Interviewer: How does a small helical protein grip a surface crowded with lysines and arginines, with only modest nonpolar patches between them? That is the problem at this site on bacterial Mini-ribonuclease 3.

The target sequence: MLFGKSFNKALSEQERLKQVKEIPLRSLAHLGDAVFELFERERELLASVTVKNMHDQVVSRVNSKEQARLIALLKPNLTEDELDIVRRARNLKPAGFRRNVEQTTLRQATAFEALIGYRFLTDEDRLKELLDLTDLA

The starting 69-residue minibinder: SKKYYKAVLEDIKFEIDIAQDMLEDAEKEAKNNKNASKEEKEFLKRDIEEIKKMIEKAEKEKEYYESLL

Predicted structure:
Amino acid sequence: MLFGKSFNKALSEQERLKQVKEIPLRSLAHLGDAVFELFERERELLASVTVKNMHDQVVSRVNSKEQARLIALLKPNLTEDELDIVRRARNLKPAGFRRNVEQTTLRQATAFEALIGYRFLTDEDRLKELLDLTDLA
Amino acid sequence: SKKYYKAVLEDIKFEIDIAQDMLEDAEKEAKNNKNASKEEKEFLKRDIEEIKKMIEKAEKEKEYYESLL
């Protein structure tokens, strides 16, 4: 974990997992949003000639429709713990008055981000595997 | 233009597919939720009903755009 030294230094892996599972899912998703954007920016750094091209490519990958597609793609490869995070994030009470079908896209995107945040805190090697799978599309 | 209507139609189809996948998962959870609290069971029941309503509305919008092609 890059910046969270105080979070997990004194804990066993099992104790850290238990503690991370107590974090609010919206907070995990908020973290995962930043982590996935960082990953996509890193990957586009060498591929893009200009900052605008890099920005446009990253935006095409970090939007809610793409994240909803990505979590569906990942689902067959998820562990029981990962499926639990995704299911709990899907079941968060919806905010606002969105009562159209796009609500489910936003909820699935939140679930994707929660999964990314969860693995960033618990298992960086597993996070890398999941991120590599998102590249296959 | 028909190109625009086709693009909107594809977006509606995508949104329906995502909603149907969520509905399937929610229905599986409802079937297998023997350790869920009463509150969790009630939320899931209401969520399933709302997802079905959203899909029904989107199916009508899909039909509308199909009629424009």
């Amino acid at each position: 974990m890059l910046f969270g030294k105080s979070f997990n230094k004194a804990l066993s892996e099992q104790e850290r997992l238990k503690q991370v599972k107590e974090i609010p899912l919206r907070s995990l998703a908020h973290l995962g949003d930043a982590v996935f954007e960082l990953f996509e920016r890193e990957r586009e750094l060498l591929a893009s000639v200009t900052v605008k091209n890099m920005h446009d490519q990253v935006v095409s990958r970090v939007n809610s429709k793409e994240q909803a597609r990505l979590i569906a793609l990942l689902k067959p490869n998820l562990t029981e713990d990962e499926l639990d995070i995704v299911r709990r994030a899907r079941n968060l009470k919806p905010a606002g008055f969105r009562r159209n079908v796009e609500q489910t896209t936003l909820r699935q995107a939140t679930a994707f981000e929660a999964l990314i945040g969860y693995r960033f805190l618990t298992d960086e090697d597993r996070l890398k595997e999941l991120l590599d799978l998102t590249d296959l599309a | 233009s028909k190109k625009y209507y086709k693009a909107v139609l594809e977006d509606i189809k995508f949104e329906i597919d995502i909603a149907q996948d969520m509905l399937e998962d929610a229905e599986k959870e409802a079937k297998n939720n023997k350790n869920a609290s009463k509150e969790e069971k009630e939320f899931l029941k209401r969520d399933i009903e709302e997802i079905k309503k959203m899909i029904e509305k989107a199916e009508k919008e899909k039909e509308y755009y199909e009629s424009l092609l």

Designer: The complexes are computer models, and the binding outcomes drawn from them are predictions, not measurements. Each mutant is compared with the template, the best design so far. Mutations are always in the binder, and any residue we mention numbered above 60 is the target's.

Interviewer: D47, on helix 2, forms a salt bridge with target R107. Does D47->E leave binding unchanged?

Designer: No, predicted binding falls sharply, and the mutant has no reliable placement. Glutamate keeps the charge and adds a methylene, so its reach may be awkward in this particular template.

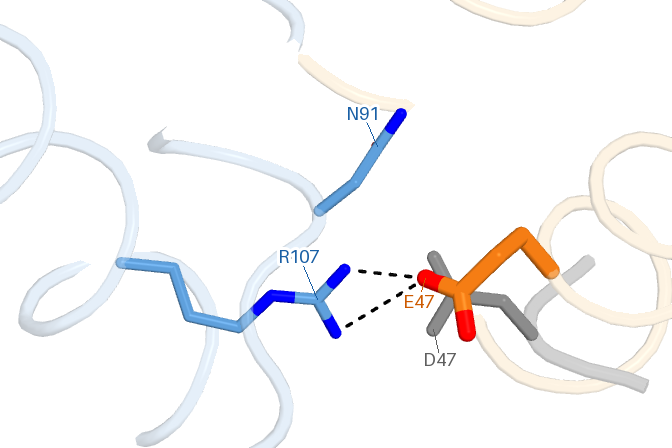
D47->E near target N91 and R107, with the old side chain gray, the new one orange and target residues blue. Only one of the repeated predictions is pictured each time, with dashes for its possible hydrogen bonds; some don't hold up in repeat predictions, and the text doesn't count them.

Interviewer: E15 touches target V101 and E102 and hydrogen-bonds to T105. E29 meets R87, R90 and N91, while A58 rests on V101. Rank E15->D/E29->N/A58->T against the template: which binds more strongly?

Designer: The template, by a wide predicted margin. No convincing complex emerges. Shortened side chains, a lost charge or crowding by threonine could each be responsible.

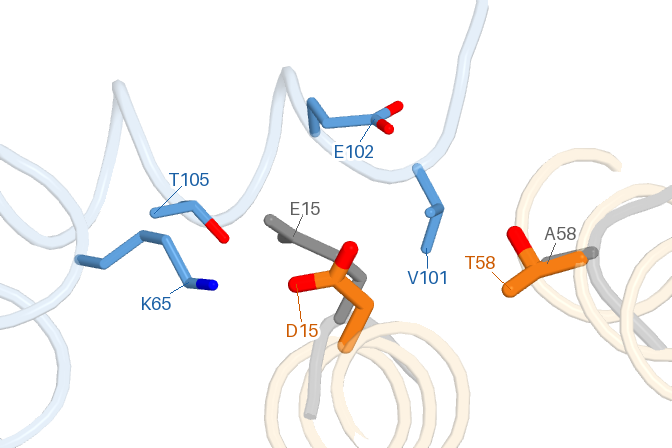
E15->D/A58->T laid onto the template's pose, near target K65, V101, E102 and T105.

Interviewer: On helix 1, D21 pairs with target K75 and K28 has no steady partner. D47 pairs with R107. Is D21->F/K28->E/D47->E a gain or a loss?

Designer: A predicted gain, and it becomes the template. F21 lies against A72, K75 and Q108, E28 pairs with K75, and E47 keeps R107. Binder D25 adds bridges to R87 and R90, although hydrogen bonds to T104 and N91 and packing against K93 disappear. Plausibly the ring covers nonpolar surface while E28 takes over the charge pairing, but no single mutation can be credited. D47->E, so damaging alone, is tolerated in this company.

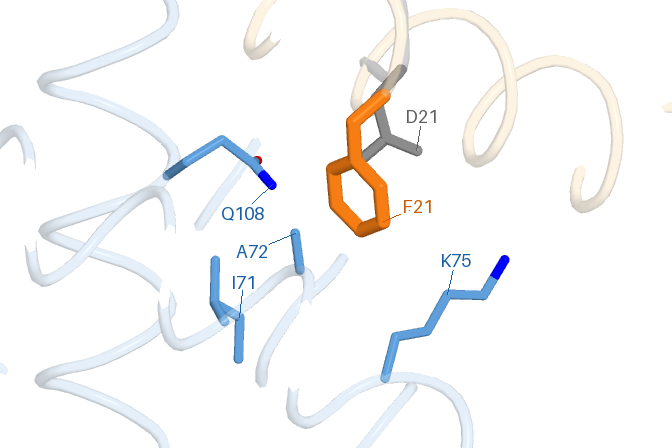
D21->F beside target I71, A72, K75 and Q108.

Interviewer: A19, on helix 1, sits against target T104. Is A19->Q predicted to bind more strongly?

Designer: No, it is predicted to bind far more weakly. Glutamine still touches T104 and binder D25 gains packing against K75, but E15 loses E102 and A58 loses V101. A larger residue at this close approach probably shifts the binder.

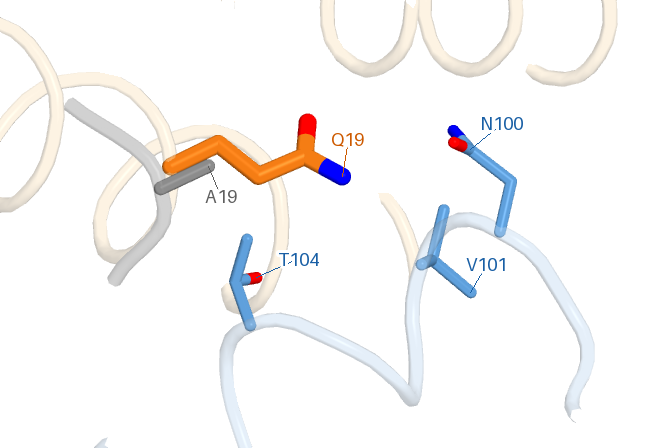
A19->Q beside target N100, V101 and T104.

Interviewer: E50, on helix 2, only grazes target R99 and Q103. Does E50->K compromise binding?

Designer: Yes, in the model it does. The lysine sits near target K93, while binder E15 loses its packing against V101 and E102, and M54 loses Q103. Repulsion between positive charges is the likely cause.

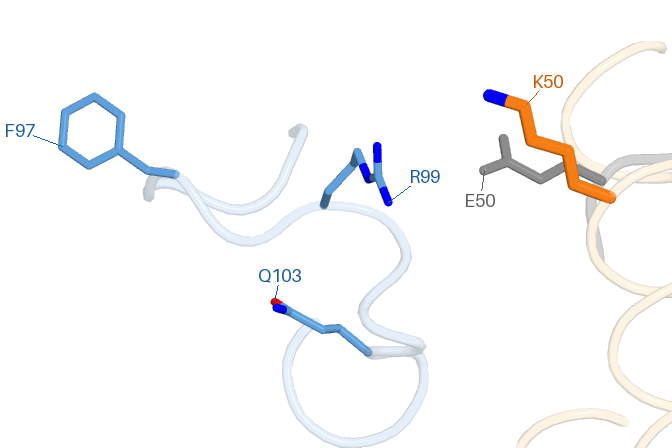
E50->K with target F97, R99 and Q103.

Interviewer: F21 covers target A72, K75 and Q108. Would F21->Y likely loosen the binder's hold?

Designer: Yes, the predicted hold weakens. Tyrosine touches the same residues, so the contacts don't explain it. Partly burying its hydroxyl may carry a cost.

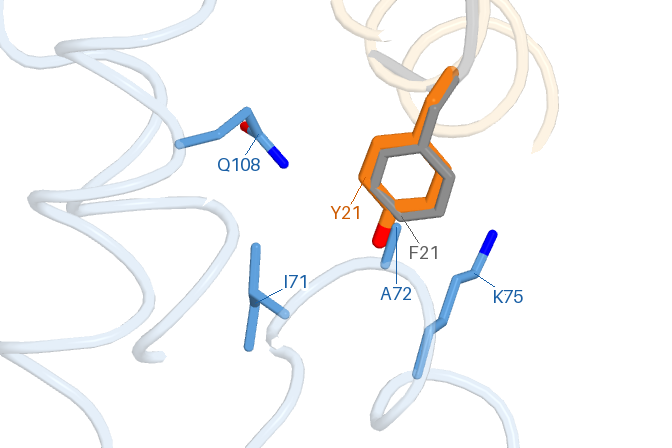
F21->Y beside target I71, A72, K75 and Q108.

Interviewer: Along helix 1, E15 meets target V101, E102 and T105, I16 brushes V101, and D25 bridges K75, R87 and R90. Does E15->R/I16->L/D25->E leave binding unchanged?

Designer: No, computed binding drops steeply, with no dependable pose. Arginine may be repelled by target K65, or the longer acid may fit the basic cluster poorly. The effects can't be separated.

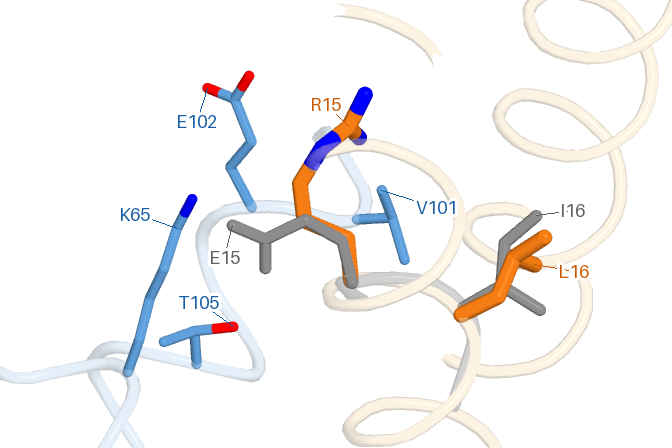
E15->R/I16->L laid onto the template's pose, near target K65, V101, E102 and T105.

Interviewer: E29, on helix 1, leans on target R87 and pairs with R90. Which binds more strongly, E29->L or the template?

Designer: The template is predicted to be far stronger, and the mutant's position is uncertain. Leucine offers packing but no charge, which suggests that the acid beside these arginines matters.

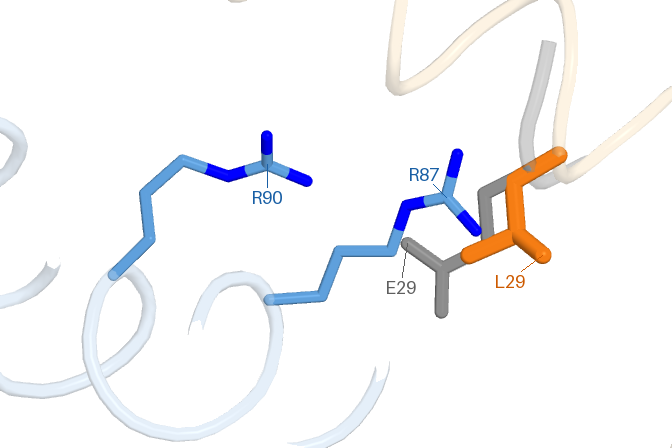
E29->L with target R87 and R90.

Interviewer: M54, on helix 2, nestles among target R99, N100, V101 and Q103. Is M54->F a gain or a loss, in your view?

Designer: A large predicted loss, without a trustworthy complex. Flexible methionine can probably follow the contour where the target's loop enters a helix, while a rigid ring cannot.

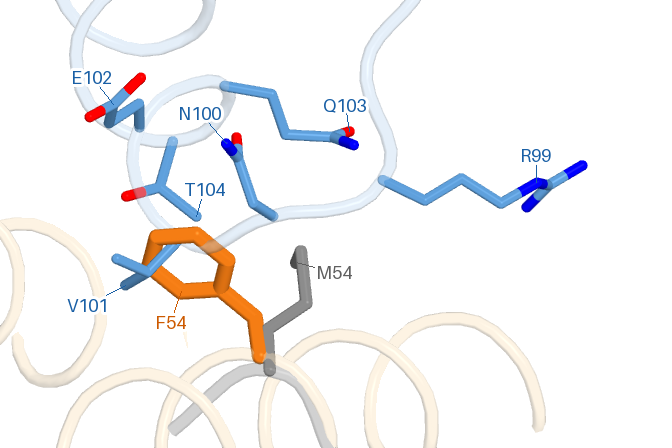
M54->F laid onto the template's pose, beside target R99 through T104.

Interviewer: D11, on helix 1, pairs with target K65. E15 meets V101, E102 and T105, and I16 skims V101. Is D11->Q/E15->H/I16->Y predicted to bind more strongly?

Designer: No, the prediction is much weaker binding, with no settled arrangement. Losing the K65 salt bridge or adding a bulky tyrosine could matter, but this mutant cannot single out any of its mutations.

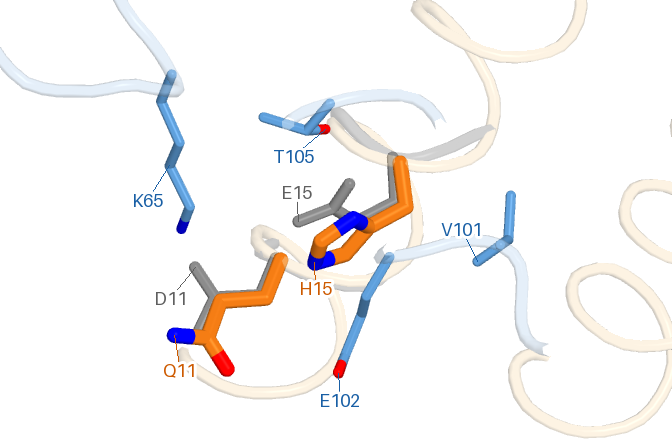
D11->Q/E15->H laid onto the template's pose, near target K65, V101, E102 and T105.

Interviewer: F14, on helix 1, lies against target K65. Does F14->Y compromise binding relative to the template?

Designer: Yes, severely, according to the prediction. There is no reliable pose to inspect, but the only addition is a hydroxyl, which may lack room or a hydrogen-bond partner.

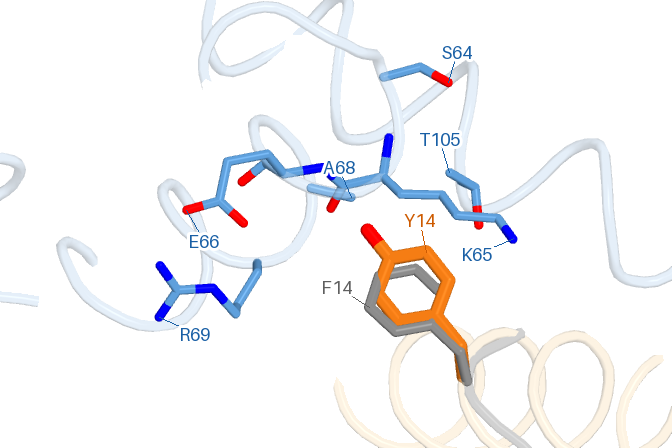
F14->Y laid onto the template's pose, near target K65, A68, R69 and T105.

Interviewer: V8, early in helix 1, makes no lasting target contact. Would V8->K likely compromise the hold?

Designer: Unlikely; the predicted hold tightens, and this mutant becomes the template. K8 has no steady target partner either, though binder E28 gains a bridge to R87. The contacts give no direct explanation. Lysine may simply suit an exposed helix better than beta-branched valine.

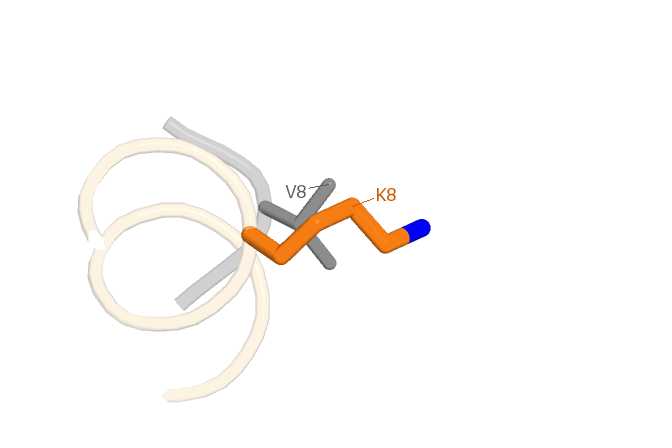
V8->K, with no target residue close enough to draw.

Interviewer: E15 still touches target V101 and E102 and hydrogen-bonds to T105. Does E15->H alone leave binding unchanged?

Designer: No, predicted binding goes up, and the mutation is carried forward. Histidine keeps the hydrogen bond and fits against K65, V101, E102 and T105. Binder I18 shifts from T104 to T105, E28 loses R87, and D11 comes near the like-charged E102. A largely neutral ring probably suits this spot beside E102 better than an acid. The earlier loss involving H15 may therefore reflect its companion mutations or the different template.

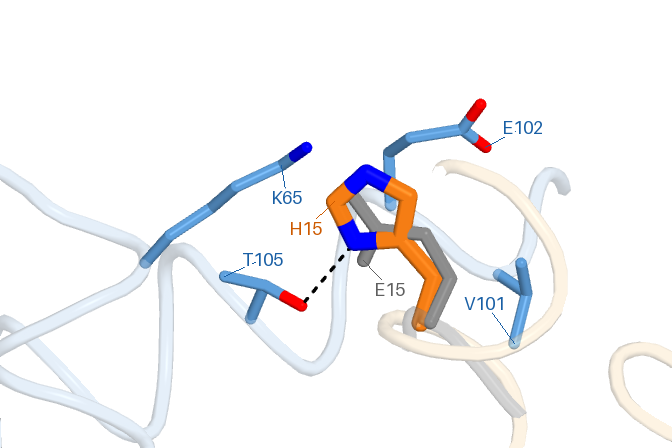
E15->H among target K65, V101, E102 and T105.

Interviewer: D25 forms salt bridges with target K75, R87 and R90. How does D25->W rank against the template?

Designer: The template binds more strongly in the model. Tryptophan spreads over K75, V86, R90 and Q108, but that packing apparently doesn't repay the lost charge pairing.

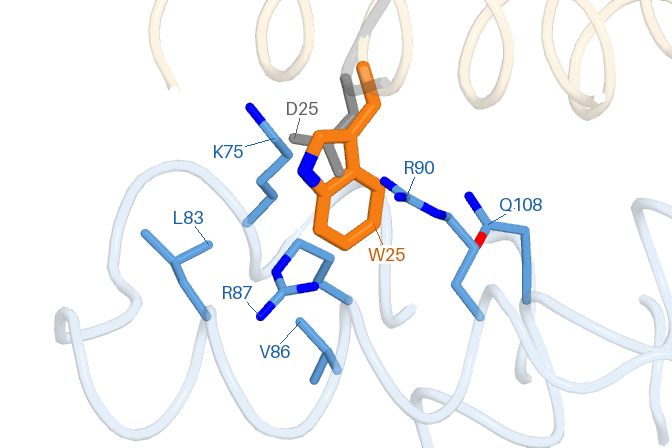
D25->W among target K75, L83, V86, R87, R90 and Q108.

Interviewer: E29 rests on target R87 and bridges R90. Is E29->D a gain or a loss?

Designer: A heavy computed loss. Aspartate pairs with both arginines, but binder D25 loses R87. The shorter acid may compete with its neighbor, although the contacts hardly account for so large a drop.

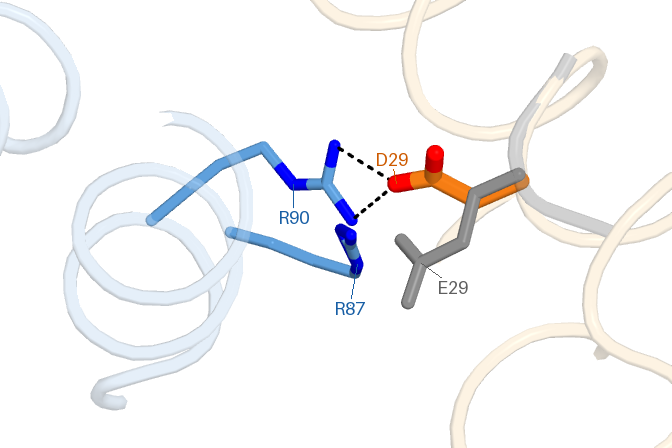
E29->D with target R87 and R90.

Interviewer: D11 pairs with target K65 near E102, neighboring I12 just reaches V101, and E29 engages R87 and R90. Is D11->S/I12->L/E29->F predicted to bind more strongly?

Designer: No, it is expected to bind far more weakly, and no clear docking emerges. Removing two acids that pair with target bases is a plausible cause, though the blame can't be apportioned.

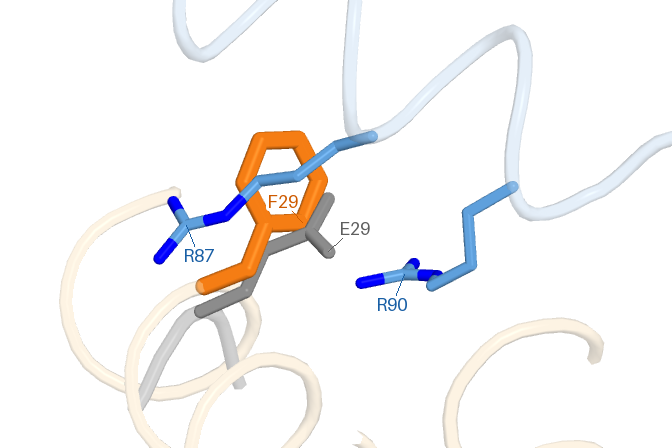
E29->F laid onto the template's pose, beside target R87 and R90.

Interviewer: M22, on helix 1, lies among target R90, T104, R107 and Q108. Does M22->T compromise binding?

Designer: No, predicted binding roughly matches the template, which keeps M22. Threonine retains R90 and T104, gives up R107 and hydrogen-bonds to Q108. The polar bond may offset the reduced packing.

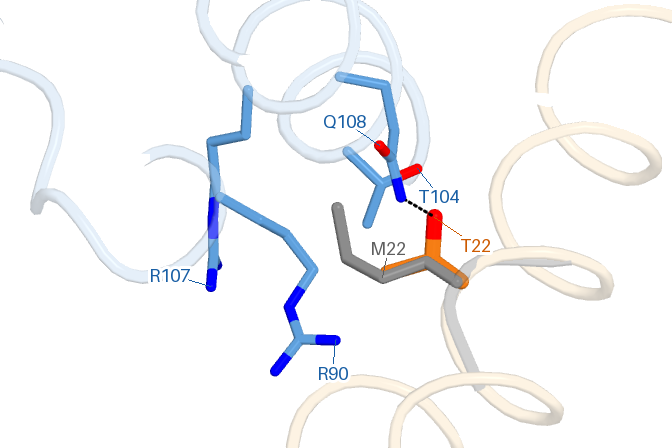
M22->T among target R90, T104, R107 and Q108.

Interviewer: Which design comes out best overall?

Designer: The one carrying V8->K/E15->H/D21->F/K28->E/D47->E. It is predicted to bind far better than the start, with a confidently modeled interface.

Its sequence: SKKYYKAKLEDIKFHIDIAQFMLEDAEEEAKNNKNASKEEKEFLKREIEEIKKMIEKAEKEKEYYESLL

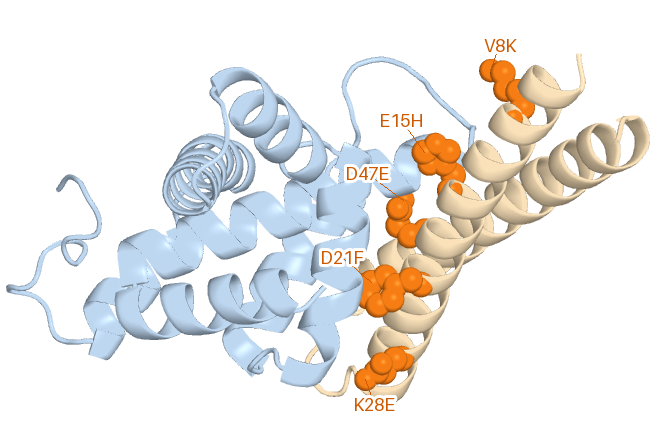
The whole final complex, target pale blue and binder pale orange, with side chains that differ from the start as orange spheres.

Interviewer: What does this target want from a binder?

Designer: The predictions favor close packing flanked by well-placed acids. On helix 1, that means phenylalanine at 14 against target K65 and R69 and at 21 against A72, K75 and Q108. Between them, H15 hydrogen-bonds to T105, nonpolar I18 covers A68, and small A19 fits against T104. Position 22 accepts methionine or threonine. On helix 2, flexible M54 and small A58 meet V101. Away from the interface, lysine is preferred to valine at 8.

The binder's acids answer the target's bases: D11 pairs with K65, D25 with K75, R87 and R90, E28 with K75, E29 with R90, and E47 with K93 and R107. Length matters as well as charge, since 29 prefers glutamate and the effect of glutamate at 47 depends on the surrounding sequence.

The predictions disfavor tyrosine at 14 or 21, extra bulk at 19, a rigid ring at 54, a positive charge at 50, and hydrophobic replacements for the acids at 25 and 29.